Side-chain replacements in a minibinder against a bacterial adenylyltransferase

The target is a probable nicotinate-nucleotide adenylyltransferase from bacteria.

Target sequence: MRKIGLLGGTFDPVHNGHIEIAYSFINSGFIDELWILLTPFPPHKLGEKHVPYEKRLSMLKAAFSDTDFKILSIEKELPKPSYTYRTIQILKENNPDTFFYFCLGEDSLAQFHTWKHFEEILDEAELLVAKRPQSDHKNVDNEILSKTTFVEHTPIEVSSSAIRDRISEIKFLKSNIPEQVYSIIEKENLYR

Starting binder: SREKIRRAEELLMLYLEYLAFAREFEEMAKTAKDGEDRKDFEKFAKNYRRMAAETLRELIELLQ

In silico complex, binder last:
């Protein structure tokens, strides 16, 4: 039975934090493959400079070009649009004899009980959660913890929103995004 | 200019993307089995249509 981790996000843009957590998951020994799910931008955030899905996909492919990670996109592998649990259901239907872990950071685990349809996600997959070495999870419901496996991870302190806010700071960008992604951003004048 | 054309193409792609998602959520709302799901889908569709309208205004301003 093949074990696959699902790491979802909008990746707007992808950055070194995403790469670091992806390696923590694949190197954990709990999964055979990591699949990266490029999801649409959620509709509740307005007024920021975002780029189209295809530009985010290009950057994502560039960021992971040296890896065996599979990148899933809406037009080919993912249903449009859907709740996370429905996406996992379709992946399971199309991939028999596969066990899926839904991959999260620990901040997302702390808020997982607030996610729409979180119980249905747990019906379809277990959680693989990157945790800091000194963290505890006393405030996470036992129902969620019973479906959770932890992997050790040292986060890189960066976010896509920080990159967008500081897009003109060349040193900051080069320190926090892959060179190939930086080149796309500069060549195409993204986020400006 | 080349930068102006590139940005206009990005805005057009964003506009079309937002309209496509709005339409998908409108269709999902019509067939939703759960009233809460229906309300969520209607809200998402409305928000995507607003994002599309804002993007179109930006595109029009750029091309003037």
């Amino acid at each position: 039975m093949r074990k696959i981790g699902l790491l979802g996000g909008t990746f707007d843009p992808v950055h070194n934090g995403h790469i670091e957590i992806a390696y923590s998951f694949i190197n954990s020994g709990f999964i055979d493959e990591l699949w990266i799910l490029l999801t649409p931008f959620p509709p509740h955030k307005l007024g920021e400079k975002h780029v189209p899905y295809e530009k985010r996909l290009s950057m994502l492919k560039a960021a992971f070009s040296d890896t065996d990670f599979k990148i899933l996109s809406i037009e080919k592998e993912l249903p449009k649009p859907s709740y996370t649990y429905r996406t996992i259901q379709i992946l399971k239907e199309n991939n028999p004899d596969t066990f899926f872990y839904f991959c999260l950071g620990e901040d997302s685990l702390a808020q997982f009980h607030t996610w729409k349809h979180f119980e249905e996600i747990l019906d379809e997959a277990e959680l693989l959660v990157a945790k800091r070495p000194q963290s505890d999870h006393k405030n996470v419901d036992n129902e969620i913890l019973s479906k959770t496996t932890f992997v050790e991870h040292t986060p890189i302190e960066v976010s896509s929103s920080a990159i967008r806010d500081r897009i003109s700071e060349i040193k900051f960008l080069k320190s926090n995004i892959p060179e190939q992604v930086y080149s796309i951003i500069e060549k195409e004048n993204l986020y400006r | 200019s080349r930068e102006k054309i590139r940005r206009a193409e990005e805005l057009l792609m964003l506009y079309l993307e937002y309209l496509a998602f709005a339409r998908e959520f409108e269709e999902m709302a019509k067939t939703a089995k759960d009233g809460e799901d229906r309300k969520d889908f209607e809200k998402f569709a409305k928000n995507y249509r607003r994002m599309a309208a804002e993007t179109l205004r930006e595109l029009i301003e750029l091309l003037q």

All structures and changes in binding described here are computed predictions rather than measurements.

The first step is E54W, at a glutamate in the binder's second helix that has no steady contact with the target. The variant's predicted binding underperforms the starting design, which remains the running best. The model cannot place the variant reliably, so contacts offer no explanation.

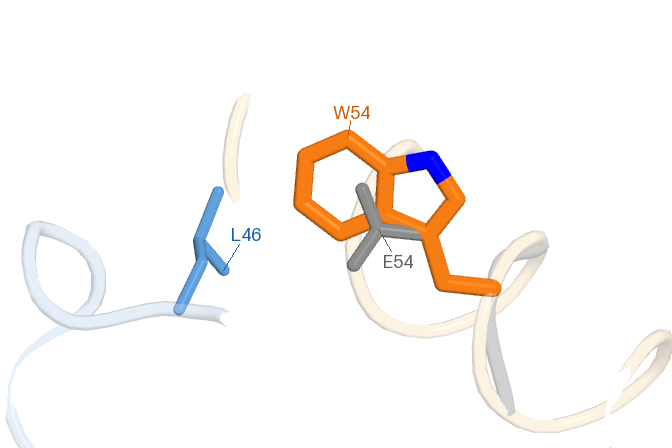
E54W is overlaid on the earlier pose with the target's Leu46, the old side chain gray, the new one orange and the target blue. Here and below, any dashes link polar atoms that lie close in one sampled model; the text follows the consensus of the predictions, so the two can differ.

The next step is R6Q+F21Y, in the first helix. The binder's Arg6 rests against the target's Glu188, and Phe21 against the target's Pro40 and Ile74. On this prediction, the pair would make binding much stronger, and it is carried forward. Gln6 hydrogen-bonds to the target backbone at Lys187, while Tyr21 meets the target's Pro40 and Pro81. Both the hydrogen bond and the aromatic ring against prolines could help, but their shares cannot be separated.

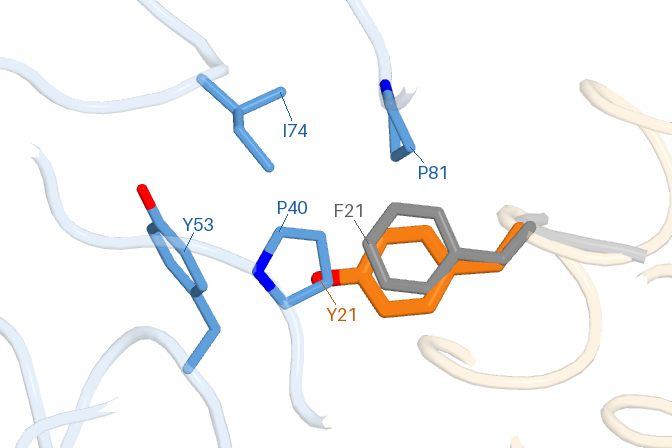
F21Y is shown with the target's Pro40, Tyr53, Ile74 and Pro81.

The binder is then altered by L14Y+M51L. Leu14 lies against the target's His50, Val51 and Pro52, and Met51 against its Pro43 and Leu46. The predicted grip is greatly loosened, and both replacements are dropped. No reliable pose emerges; tyrosine may be too bulky for the leucine's place, though either change could be responsible.

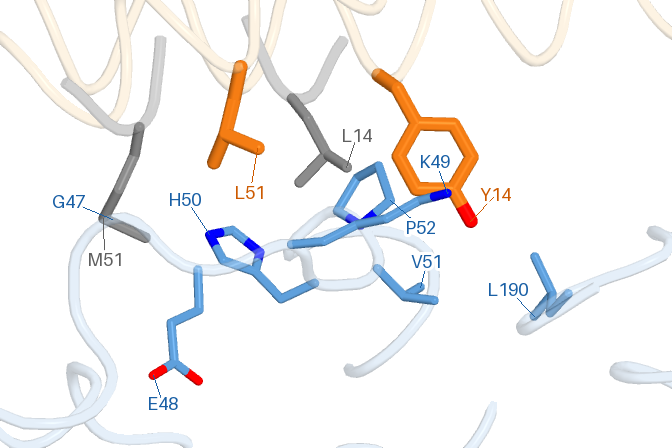
L14Y+M51L is shown with the target's Gly47 through Pro52 and Leu190.

E10I replaces a binder glutamate that leans on the target's Pro52. The variant's modelled binding far outperforms the running best, so E10I joins R6Q+F21Y. Ile10 keeps that contact and also reaches the target's Leu190. A branched hydrocarbon probably suits this nonpolar patch better than a carboxylate, which is costly to strip of water.

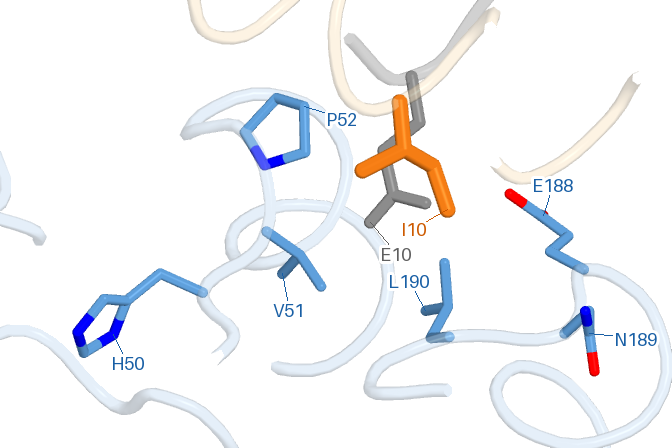
E10I is shown with target residues including Pro52 and Leu190.

In L14V+Y48F, the binder's Leu14 starts against the target's Val51 and Pro52, while Tyr48 hydrogen-bonds to the target backbone at Phe41 and covers the adjoining Pro42 and Pro43. The pair is predicted to make binding much weaker and is discarded. Val14 keeps the leucine's partners, but Phe48, lacking a hydroxyl, only rests against Phe41. The binder's Glu17 also loses its salt bridge to the target's Arg56. The missing hydrogen bond is a plausible cause, although the shorter valine may contribute.

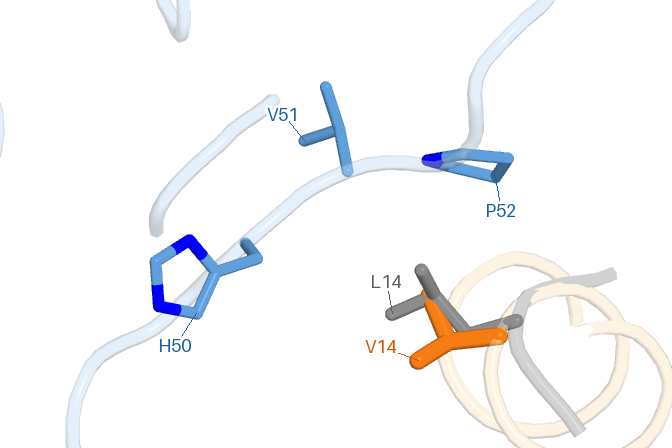
L14V is shown with the target's His50, Val51 and Pro52.

Next the binder receives E24S+R50E. Glu24 forms a salt bridge with the target's Lys80 but sits near its like-charged Glu75, and Arg50 grazes the target's Lys45. The computed grip stays about as it was, and the running best stands. Ser24 only brushes Lys80, and Glu50 has no steady partner. Losing an attraction and a repulsion together may roughly cancel.

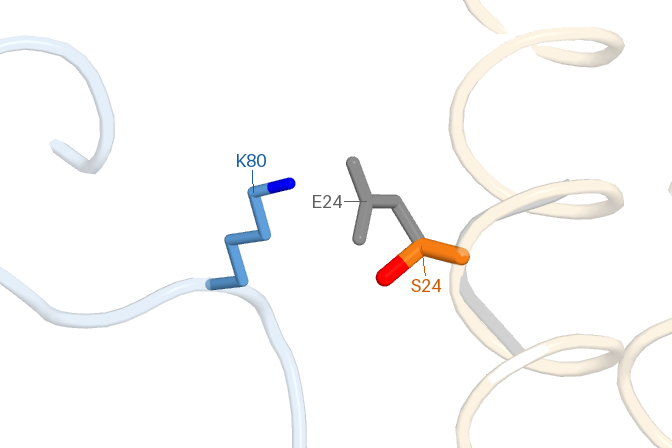
E24S is shown with the target's Lys80.

Y18A+M51S shortens the binder's Tyr18, which skims the target's Phe41 and His50, and Met51, which lies on the target's Pro43. Predicted binding underperforms the running best. Ala18 makes no lasting contact, while Ser51 hydrogen-bonds to the target's His44. That bond apparently does not repay the removal of two large side chains.

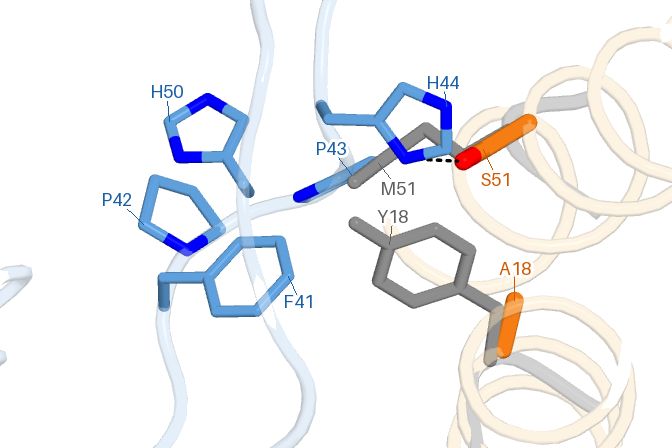
Y18A+M51S is shown with the target's Phe41 through His44 and His50.

E36Y replaces a binder glutamate that is salt-bridged to the target's Lys116. On this prediction, binding would be little different, so the replacement is not kept. Tyr36 hardly reaches the lysine. The bridge seems dispensable, perhaps because the binder's Asp40 also pairs with that residue.

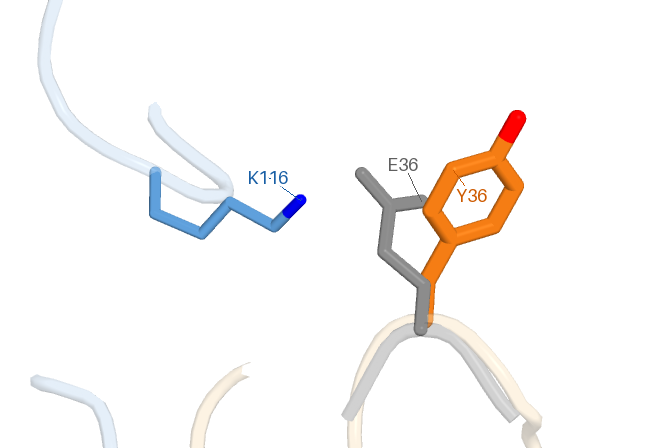
E36Y is shown with the target's Lys116.

The binder is altered by E24N alone, at the glutamate near the target's Lys80 and Glu75. Its modelled grip is essentially unchanged, and Glu24 stays. Asn24 lies against Lys80 and hydrogen-bonds to the target backbone at Pro81. A neutral amide appears to serve about as well as a charge here.

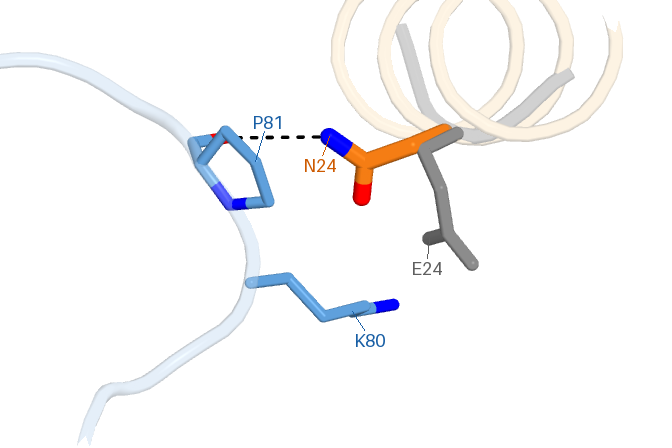
E24N is shown with the target's Lys80 and Pro81.

D37F replaces a binder aspartate that hydrogen-bonds to the target's Tyr83 and His117 and forms a salt bridge with its Arg86. The variant's predicted binding falls far short of the running best. Phe37 touches Tyr83 and His117 but makes none of those polar bonds, suggesting that nonpolar bulk cannot stand in for the carboxylate.

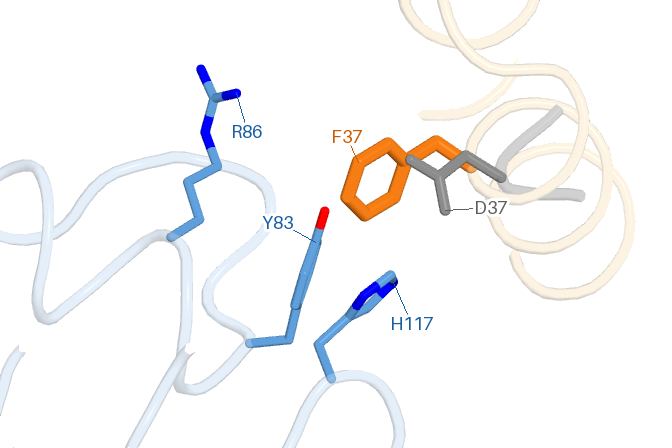
D37F is shown with the target's Tyr83, Arg86 and His117.

M13G+D37E changes the same aspartate along with the binder's Met13, which spans the target's Pro52, Glu54 and Lys55. Binding is expected to be about the same, and the running best is retained. Gly13 scarcely meets Pro52. Glu37 loses the hydrogen bonds but still touches Tyr83 and pairs with Arg86 on the target. Unless the replacements offset each other, negative charge is probably what matters at position 37, and the methionine adds little.

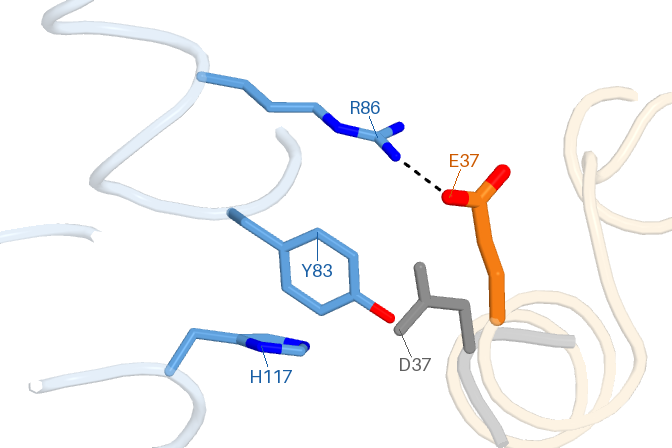
D37E is shown with the target's Tyr83, Arg86 and His117.

The binder next takes E3W+N47Y. Glu3 grazes the target's Asn189, and Asn47 rests on its Pro43. The predicted grip is loosened, and the pair is set aside. Trp3 still only grazes Asn189, while Tyr47 trades Pro43 for a hydrogen bond to the target backbone at His44. The binder's Tyr21 and Glu24 lose contact with the target's Pro81 and Lys80, so accommodating a larger ring may shift the binder.

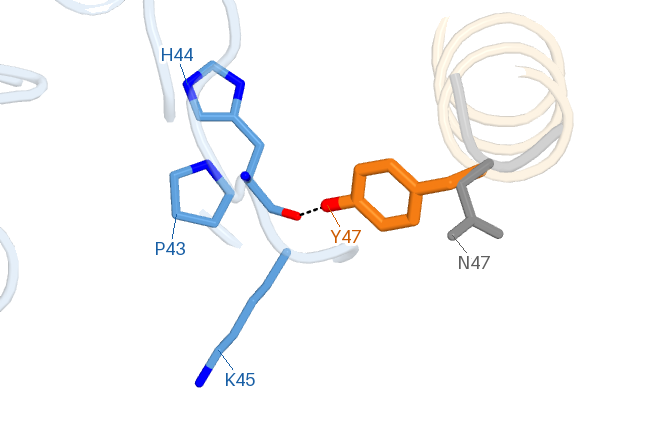
N47Y is shown with the target's Pro43, His44 and Lys45.

F44V+N47M changes two binder residues at the target's Pro43, which Phe44 touches lightly and Asn47 more fully. The variant's computed binding greatly underperforms the running best. Neither new side chain holds a steady contact, and the binder's Tyr21 and Phe25 both leave the target's Pro81. The original pair may help seat the helices.

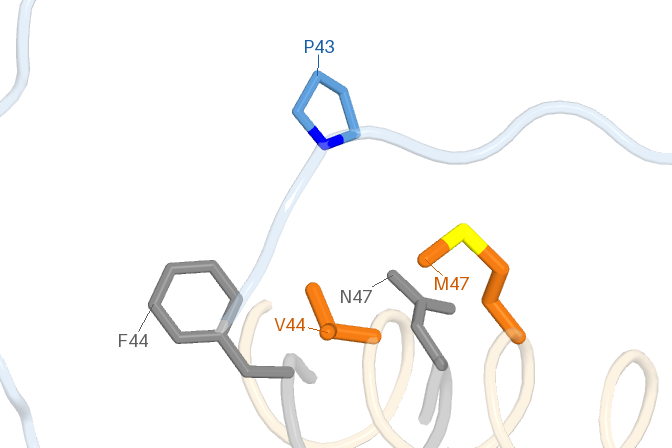
F44V+N47M is shown with the target's Pro43.

R2E+L14A replaces the binder's Arg2, which just reaches the target's Lys187, and Leu14, which covers the target's Val51 and Pro52. On this prediction, binding would be much weaker, so neither is adopted. Glu2 has no steady partner, and Ala14 only skims Pro52. Lost leucine packing is the likelier cause, though it is not tested alone.

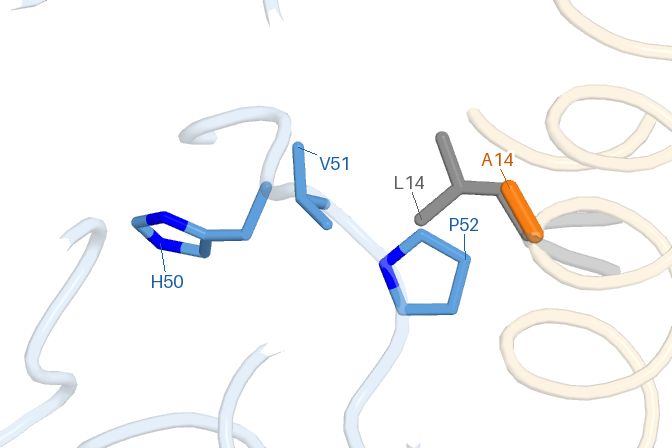
L14A is shown with the target's His50, Val51 and Pro52.

The binder is altered by I10W+Y48V. Ile10 sits against the target's Pro52 and Leu190, and Tyr48 engages its Phe41 through Pro43. The modelled grip is sharply loosened, leaving the running best in place. Without a trustworthy pose, crowding by tryptophan and loss of the tyrosine's hydrogen bond are only candidate explanations.

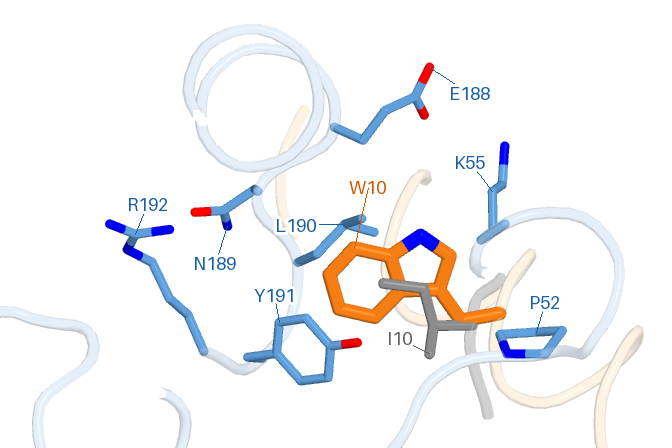
I10W is shown with target residues including Pro52, Lys55 and Leu190.

R7E+E24R reverses two binder charges. Arg7 lies near the target's like-charged Lys49, and Glu24 pairs with the target's Lys80 close to Glu75. Predicted binding underperforms the running best. Glu7 merely brushes the target's Lys49 and Arg192, while Arg24 bridges to its Glu75 and touches Pro81. These contacts look favorable and do not readily explain the decline, although the Lys80 bridge is gone.

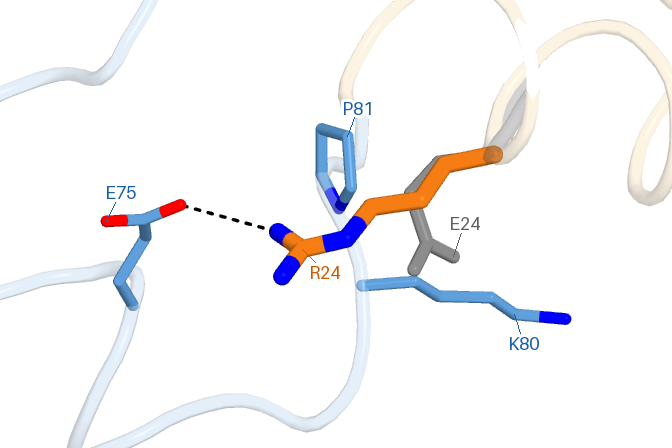
E24R is shown with the target's Glu75, Lys80 and Pro81.

The best design overall carries R6Q+E10I+F21Y. Its interface is modelled with confidence, and its predicted binding is far better than that of the start.

Final binder: SREKIQRAEILLMLYLEYLAYAREFEEMAKTAKDGEDRKDFEKFAKNYRRMAAETLRELIELLQ

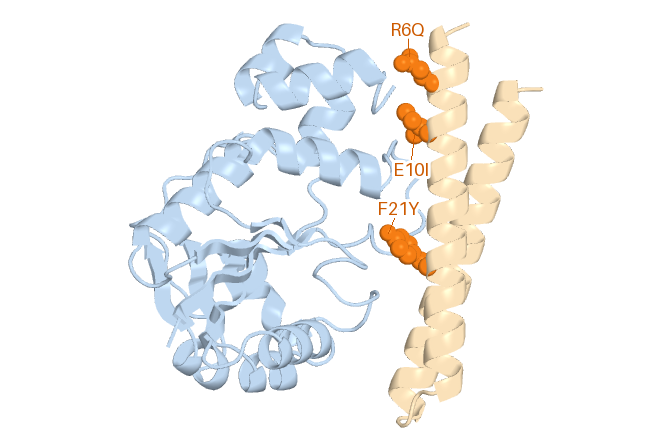
The final complex has the target in pale blue and the binder in pale orange, with side chains that differ from the start as orange spheres.

On the binder's first helix, the predictions favor medium-sized aliphatic side chains, Ile10 and Leu14, around the target's Pro52. Only Ile10 has a benefit shown in isolation, but every pair that replaces Leu14 fares far worse. Gln6 and Tyr21 are favored together, the amide reaching the target backbone at Lys187 and the ring meeting its Pro40 and Pro81. The binder's Glu17 pairs with the target's Arg56, though it is never varied.

On the second helix, the predictions favor an acidic residue at position 37 facing the target's Arg86. Paired replacements also support keeping Tyr48, with Phe44, Asn47 and Met51, against the target loop from Phe41 to Pro43. Binder positions 13, 36 and 50 appear tolerant, and position 24 accepts small neutral polar residues. The predictions argue against resizing Leu14, removing the Tyr48 hydroxyl, placing a bulky aromatic at position 37 or 54, and assuming that a new hydrogen bond or salt bridge will repay the contacts it displaces.